# Side-chain swaps in an antibody Fv against a HigA antidote protein

The starting design was an antibody Fv set against a HigA family addiction module antidote protein from aff. Roholtiella sp. LEGE 12411. All structures and outcomes here came from computational prediction, not measurement.

Target sequence: MSHTLTAARVPAPGRILSRELEARGWTQKDLAEIMGRPIQTINEIIRGSKQITPETAIELSQALGTSFEFWTNLEAKYRHKTITRKEKPMKKPPIG

Starting design: VH: EVQLLESGGGLEQPGGSLRLSCVVSGFSLSDSEQNWVRQAPGKGLEWVAIIIDNGNQIYHADSVKGRFTISRDDSKNTLFLQMNNLRAEDTAVYYCTTFYSDEDGEPKEFWGQGTLVTVSS VL: DIVMTQSPLSLPVSPGEPASISCRSTQSLKDDLLIALDWYLQKPGQSPQLLIYLNSLRLSGVPDRFSGSGSGTYFTLKISRVEAEDFGVYYCVQALQEIYTFGQGTKLEIK

The predicted pose of the binder on its target:
Amino acid sequence: MSHTLTAARVPAPGRILSRELEARGWTQKDLAEIMGRPIQTINEIIRGSKQITPETAIELSQALGTSFEFWTNLEAKYRHKTITRKEKPMKKPPIG
Amino acid sequence: EVQLLESGGGLEQPGGSLRLSCVVSGFSLSDSEQNWVRQAPGKGLEWVAIIIDNGNQIYHADSVKGRFTISRDDSKNTLFLQMNNLRAEDTAVYYCTTFYSDEDGEPKEFWGQGTLVTVSS
Amino acid sequence: DIVMTQSPLSLPVSPGEPASISCRSTQSLKDDLLIALDWYLQKPGQSPQLLIYLNSLRLSGVPDRFSGSGSGTYFTLKISRVEAEDFGVYYCVQALQEIYTFGQGTKLEIK
């Protein structure tokens, strides 16, 4: 069986986004203009205070030439790790 | 301060068994990844086994499959490697590791100092 | 089965000189913007330490003289100016598959 990148190794989506902007020589303002979004939105995604919604994932995929699923999967895996660290007990569903 | 302390290494004959322990302090083993990695004298690194998060996923290298078993006791914050049917090629320093991403997504990785296992007839 | 091949296996360098170490995988390690390739340094008598993860992300505390780059199957670790604490054995590691695979190591040693 093959490993996939474990949840423990999944980086924050904002780190990947910030690295990509640096590699392209783009500012956050440049990306905001490309996506038609406020610069504050880009800043909050990079800092991790704002989730990547499906709409934002579409825009990022178009701006950066990735798949849509890259962003949605990365966000989901990252947030899943954050939620599981809280370890909330789950109630059993009723039988029947 | 995260620390990993391996123990249980020593001299053993081929066909023998050893159980390695790795006591972790300063960090909970759940929600992280632990590995055993070995290094034969004068050689490179070789991954041996992994246990992930709540212990739901466990994998072993083909070279040790069926002979070695990774396990974890979360209540004692201790990682184990049960080594059965030892062979001369298992002679190595064995490291335990833990890896997790912190709240900012920054990786934190820690290695023990290693414990020497020598298998000779 | 991914094989990781490093070159060179030994690299004599004087302090202050640049160094470049390459690593090749038999399969692509790329998943869109994720490149599952890590770099480790093992100094003499010490445990290995992570330097760069996901091809180009430096771990906190790793000096910016270290940089990683590459694409799908070919990767390079560069040290812009080698310092005394940089000598040791460097390993590339694929982390995409179910098992981790180390390259053979590159010994960076004083010329």

Numbering runs sequentially along each chain, without an antibody scheme.

The heavy chain lay along the target's N-terminal loop. Its Glu33 hydrogen-bonded to target Thr6 and formed a salt bridge with Arg9, its Phe99 rested against Ala8 and Arg9, and its Ser101 paired backbones with Ala8. Light-chain Leu33 and Leu34, in CDR-L1, covered a patch around target Ile16 and Phe70, while CDR-L2 met Pro11 and Arg19.

Each mutant was built on, and compared with, the best design at that point, the incumbent.

## Heavy-chain Y59T and D102E

Y59T with D102E: no predicted change in binding. Neither tyrosine nor threonine at CDR-H2 position 59 held a lasting contact, and either acid at CDR-H3 position 102 only grazed target Arg85. The starting design stayed the incumbent.

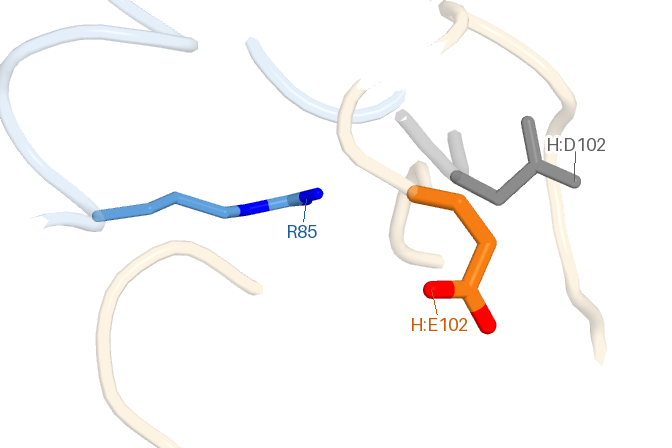
Heavy-chain D102E beside target Arg85, with the old side chain gray, the new one orange and target residues blue. Only one of the repeated predictions is pictured each time, with dashes for its possible hydrogen bonds; some don't hold up in repeat predictions, and the text doesn't count them.

## Light-chain L33I and E98A

The L33I/E98A mutant's predicted engagement with the target remained steady. Isoleucine kept leucine's contacts with target Ile16, Glu20, Thr66, Phe70 and Trp71, suggesting that either greasy isomer fitted. Alanine in CDR-L3 gave up only faint contact with target Met1 and His3. Neither swap was kept.

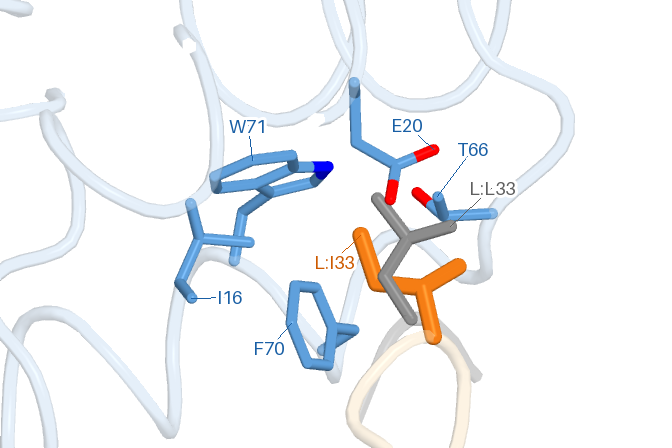
Light-chain L33I with target Ile16, Glu20, Thr66, Phe70 and Trp71.

## Light-chain E98F

With E98F, binding was predicted to be comparable. The ring lay along target His3 through Thr6, where glutamate had merely brushed the chain's tip. That extra contact brought no evident benefit, and the incumbent stood.

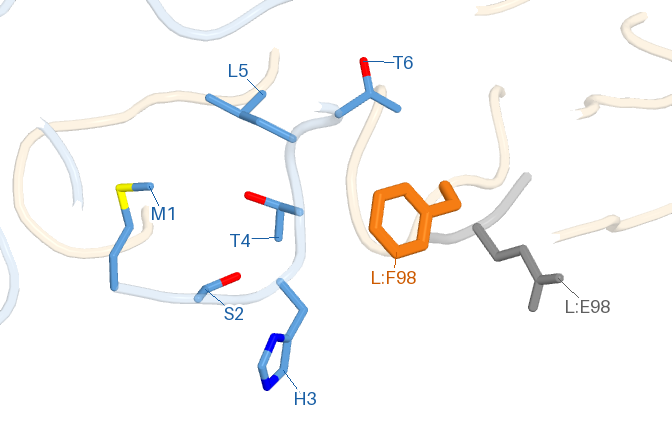
Light-chain E98F with target Met1 through Thr6.

## Heavy-chain E33H

E33H: no change in modelled binding. This CDR-H1 position traded its bonds to target Thr6 and Arg9 for contact with Ala8 and a hydrogen bond to Lys81. Heavy-chain Glu109 and light-chain Tyr40 picked up Arg9, which may have offset the lost salt bridge. The swap was not retained.

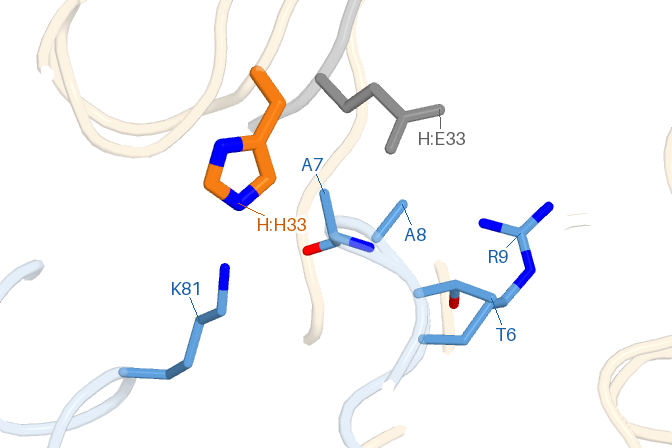
Heavy-chain E33H with target Thr6 through Arg9 and Lys81.

## Heavy-chain F99S

The F99S mutant's predicted grip on the target tightened, and it became the incumbent. The CDR-H3 phenylalanine had pressed against target Ala8 and Arg9, whereas serine scarcely reached Ala8.

The gains came elsewhere. Heavy-chain Ser101 now paired backbones with target Ala7 and nestled against Ala8, and heavy-chain Asp53 formed a salt bridge with Lys81. Some contacts went, including light-chain Tyr100's hydrogen bond to Arg9. My reading is that removing the ring let the target's loop settle better against CDR-H3.

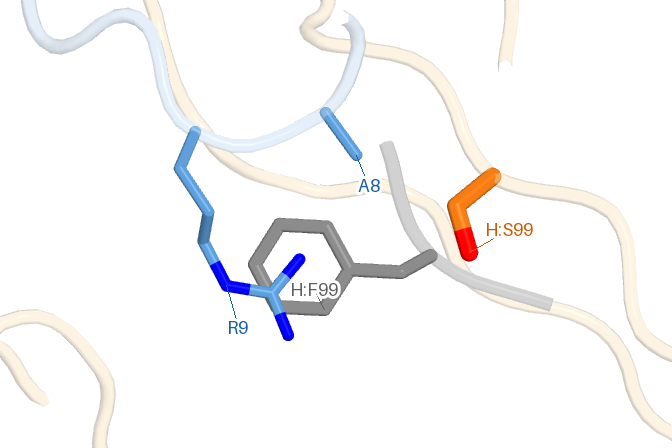
Heavy-chain F99S with target Ala8 and Arg9.

## Heavy-chain D31A

With D31A, expected binding was about the same. The CDR-H1 aspartate had only skimmed target Lys81, so there seemed little to lose. Alanine touched Thr84 and made a backbone hydrogen bond to Arg85, but did not displace the incumbent.

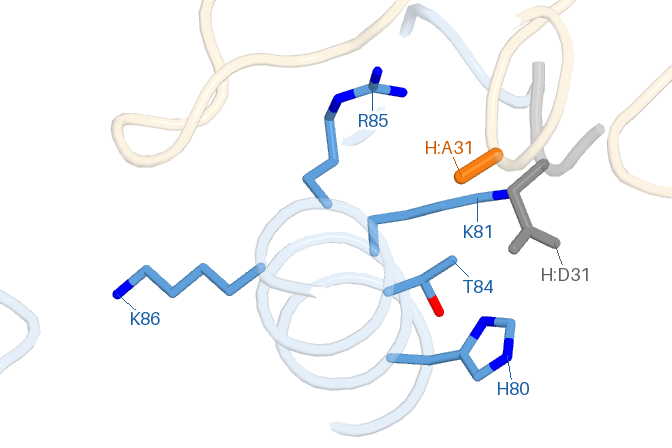
Heavy-chain D31A with target His80, Lys81, Thr84, Arg85 and Lys86.

## Heavy-chain E103D

E103D: predicted binding unchanged. This CDR-H3 residue bonded to target Tyr78 through its backbone, which probably explains why a shorter acid served equally well. Glutamate stayed.

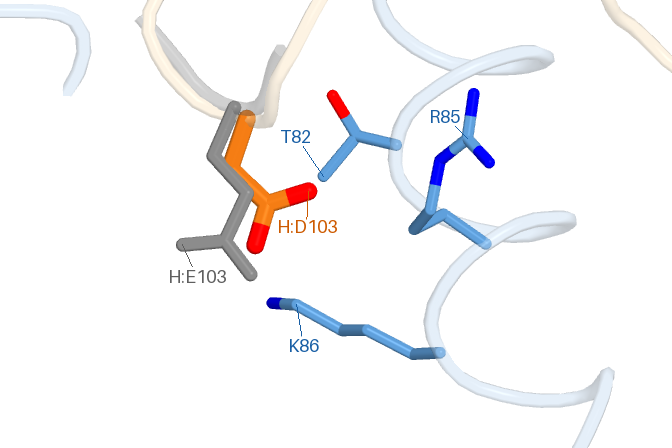
Heavy-chain E103D with target Thr82, Arg85 and Lys86.

## Heavy-chain S28I and S101L

The S28I/S101L mutant's modelled engagement faded, and it was dropped. Ser101 had paired backbones with target Ala7, contacted Ala8 and Val10, and hydrogen-bonded to the Val10 backbone. Leucine lost these and instead met Tyr78, Lys81 and Arg85. In CDR-H1, Ile28 reached target Met90, where serine had no regular partner. Losing the hold on the loop was the plausible cause, though the pair could not isolate it.

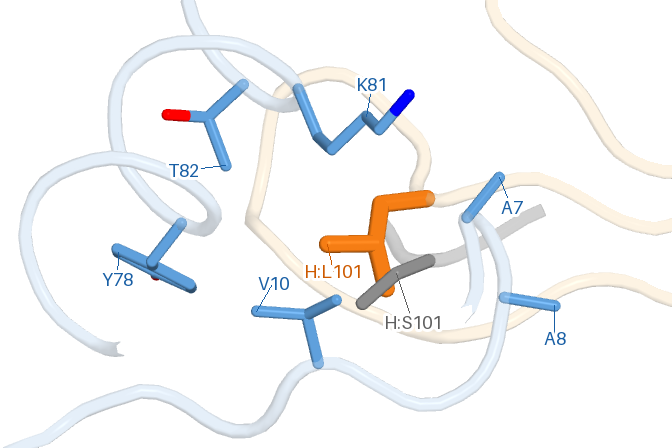
Heavy-chain S101L with target Ala7, Ala8, Val10, Tyr78, Lys81 and Thr82.

## Heavy-chain S101G

With S101G, binding was predicted to be poorer, so serine stayed. Glycine hardly met target Ala7 and Ala8, both hydrogen bonds vanished, and heavy-chain Pro107 and light-chain Tyr53 came away from Arg9. Together with the leucine mutant, this suggested that the site needed a small side chain able to hydrogen-bond to the target's backbone.

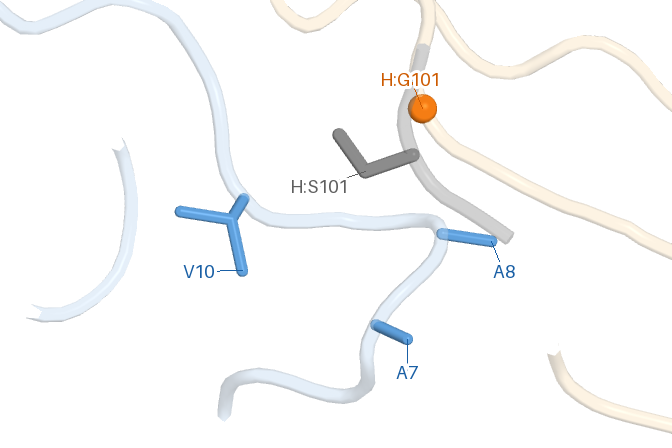
Heavy-chain S101G with target Ala7, Ala8 and Val10.

## Light-chain L33Q

L33Q: a worse predicted binder, and not kept. Glutamine still contacted target Thr66 and Phe70 and made a backbone bond to Arg19, but let go of Ile16, Glu20 and Trp71. Neighbouring light-chain Asp32 also lost part of its hold on Thr66 and Ser67. Since isoleucine had been tolerated, the polar amide was the likely problem on this largely hydrophobic patch.

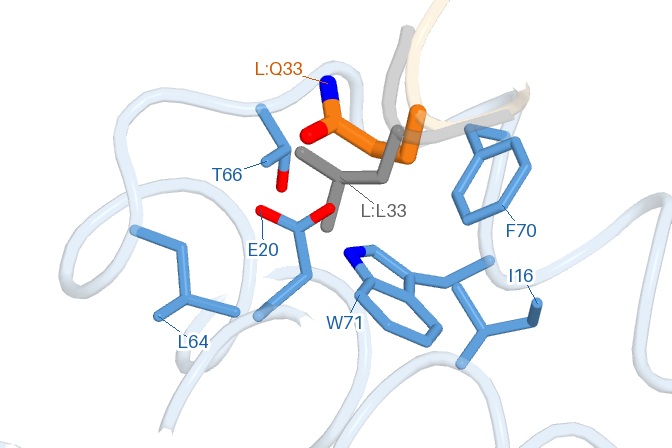
Light-chain L33Q with target Ile16, Glu20, Leu64, Thr66, Phe70 and Trp71.

## Heavy-chain S28I and E33N

The S28I/E33N mutant's computed engagement strengthened, and both swaps entered the incumbent. Position 28 had no lasting contact before or after. Asn33 kept glutamate's hydrogen bond to target Thr6 and its contact with Ala8.

In heavy-chain CDR-H2, Ile52 regained Thr6, Tyr59 reached His3, and Asp53 exchanged its Lys81 salt bridge for a bond to the Ala7 backbone. The shorter, neutral asparagine may have let the target's loop approach CDR-H2, but neither swap was tested alone.

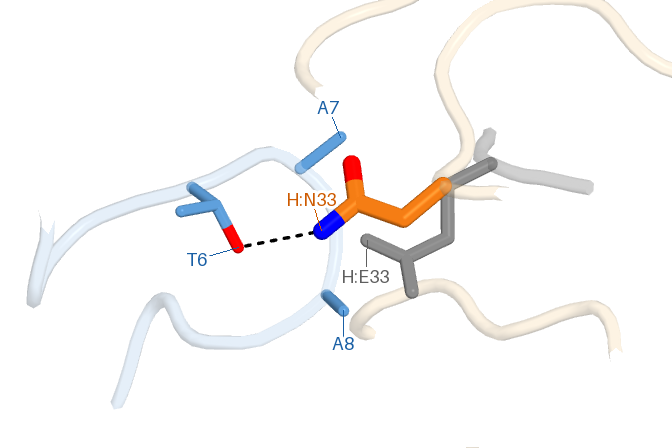
Heavy-chain E33N with target Thr6, Ala7 and Ala8.

## Heavy-chain D102E

With D102E alone, binding was expected to be weaker, and aspartate stayed. Neither acid held a target contact, so the position's own contacts did not explain this. Elsewhere, heavy-chain Asn33, Tyr59 and Ser101 lost touch with target Ala8, His3 and Val10, respectively. The swap had looked neutral alongside Y59T in the starting design, so its effect apparently depended on context.

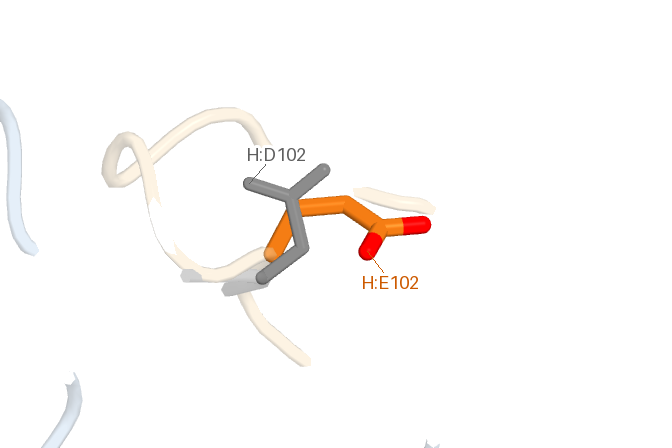
Heavy-chain D102E, with the old binder overlaid on the new pose and no target residue near enough to draw.

## Heavy-chain E106Q

E106Q: no difference in predicted binding. This CDR-H3 glutamate had formed a salt bridge with target Arg15 at the start, but by now only grazed it, as did glutamine. The charge seemed dispensable, and the incumbent was unchanged.

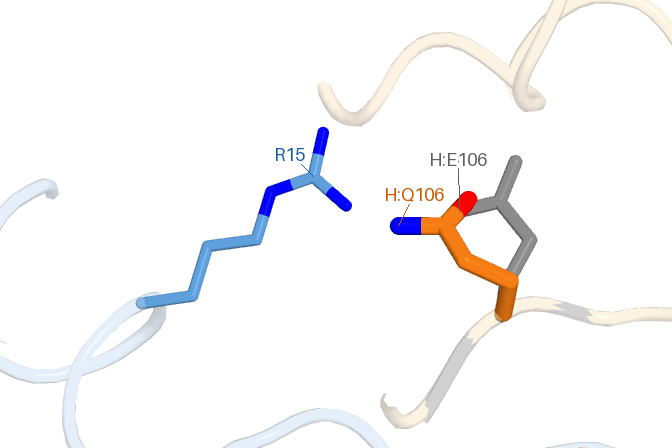
Heavy-chain E106Q beside target Arg15.

## Heavy-chain D31N and E106Q

The D31N/E106Q mutant's predicted hold on the target loosened, and it was discarded. In this incumbent Asp31 formed a salt bridge with target Lys81, which asparagine replaced with a backbone hydrogen bond. Gln106 again only skirted Arg15.

Because E106Q alone was neutral, the loss pointed to D31N and the missing charge pair. Alanine had been harmless here earlier, but there had been no salt bridge to break then.

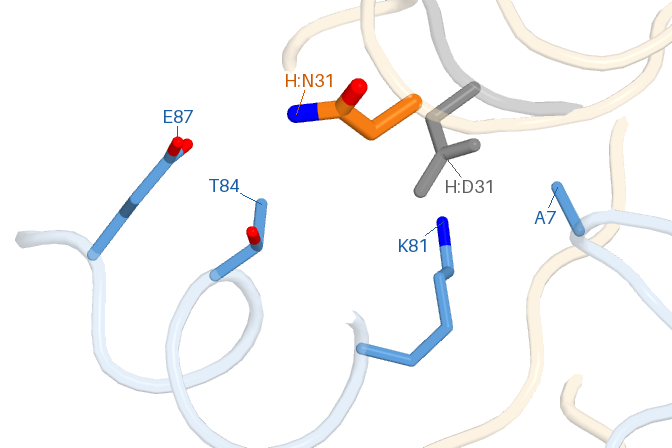
Heavy-chain D31N with target Ala7, Lys81, Thr84 and Glu87.

## Heavy-chain N33K and D53Y

With N33K and D53Y, binding was predicted to be far poorer, and both were rejected. Lys33 lost the Thr6 hydrogen bond and, although it bonded to the Ala8 backbone, put a positive charge near target Lys81. Tyr53 gave up aspartate's bond to the Ala7 backbone and hardly reached Lys81.

The binder shifted on the target, and heavy-chain Ser101 lost its pairing with Ala7. Charge repulsion and added bulk could both have contributed.

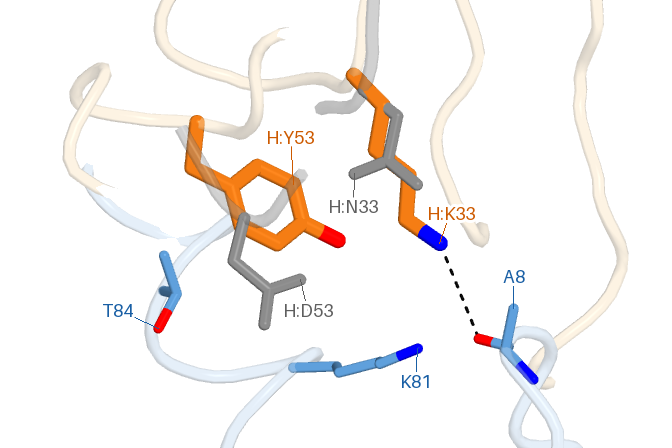
Heavy-chain N33K and D53Y with target Ala8, Lys81 and Thr84, the old binder overlaid on the new pose.

## Light-chain D32E

D32E: a better predicted binder, and the new incumbent. Like aspartate, this CDR-L1 glutamate hydrogen-bonded to the side chain and backbone of target Ser67 and leaned on Phe70, though it no longer lay against Thr66. No new contact explained the gain; perhaps the longer side chain reached Ser67 with less strain.

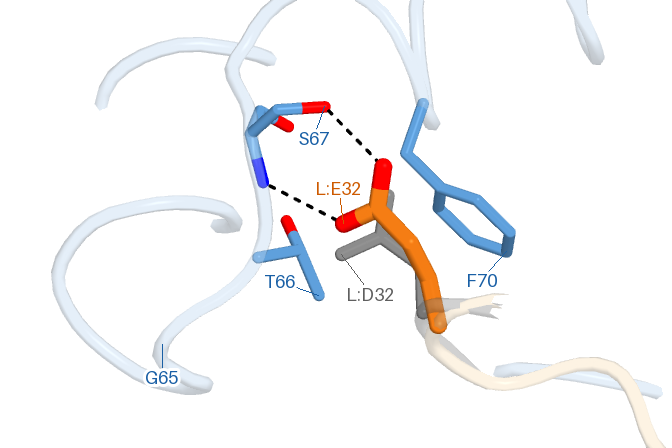
Light-chain D32E with target Gly65, Thr66, Ser67 and Phe70.

## Light-chain L34V

The L34V mutant's modelled engagement fell sharply, so leucine stayed. Leu34 had touched target Thr4, Leu5, Ile16 and Phe70, bridging the N-terminal loop and the helices. Valine kept only Thr4 and Phe70, while heavy-chain Asp31 and Ser101 lost packing against Lys81 and Ala8. Valine is also hydrophobic, so its shorter, β-branched shape was probably at fault.

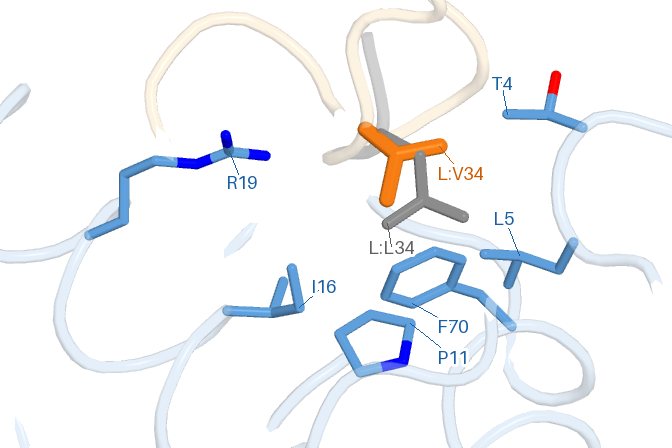
Light-chain L34V with target Thr4, Leu5, Pro11, Ile16, Arg19 and Phe70.

## The final design

The best design carried heavy-chain S28I, E33N and F99S plus light-chain D32E. It was predicted to bind far better than the start, with a confidently modelled interface.

Final sequence: VH: EVQLLESGGGLEQPGGSLRLSCVVSGFILSDSNQNWVRQAPGKGLEWVAIIIDNGNQIYHADSVKGRFTISRDDSKNTLFLQMNNLRAEDTAVYYCTTSYSDEDGEPKEFWGQGTLVTVSS VL: DIVMTQSPLSLPVSPGEPASISCRSTQSLKDELLIALDWYLQKPGQSPQLLIYLNSLRLSGVPDRFSGSGSGTYFTLKISRVEAEDFGVYYCVQALQEIYTFGQGTKLEIK

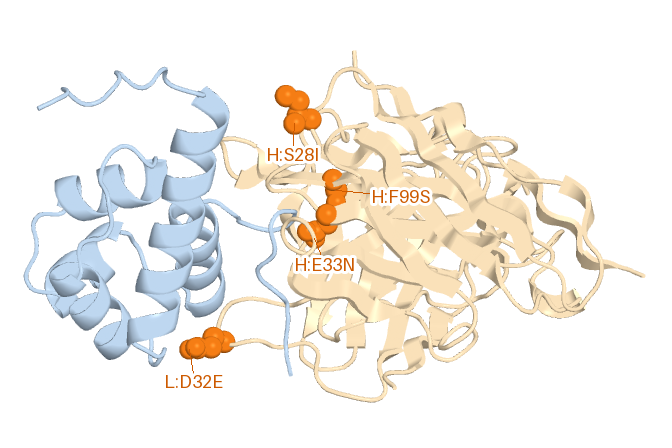
The final complex, with the target pale blue, the binder pale orange and side chains that differ from the start as orange spheres.

## What this target wants from a binder

On the patch around target Ile16, Phe70 and Trp71, the predictions favored aliphatic side chains: leucine or isoleucine at light-chain 33 and leucine at 34. Next door, they preferred glutamate at light-chain 32 for bonding to Ser67.

Along target Thr6 through Val10, they favored small polar residues: serine at heavy-chain 99 and 101, with Asn33 (gained together with Ile28) and Asp53 alongside. Acids faced the basic residues, with heavy-chain Asp31 at target Lys81, and heavy-chain Glu109 and light-chain Asp38 at Arg9, although only Asp31 was probed.

The predictions argued against glutamine at light-chain 33, valine at light-chain 34, and glycine or probably leucine at heavy-chain 101. They also disfavored neutralizing heavy-chain Asp31 once it paired with Lys81, lengthening heavy-chain Asp102 in the later design, and combining heavy-chain Lys33 with Tyr53. Making room along the target's loop appeared to help more than adding an aromatic ring against its tip.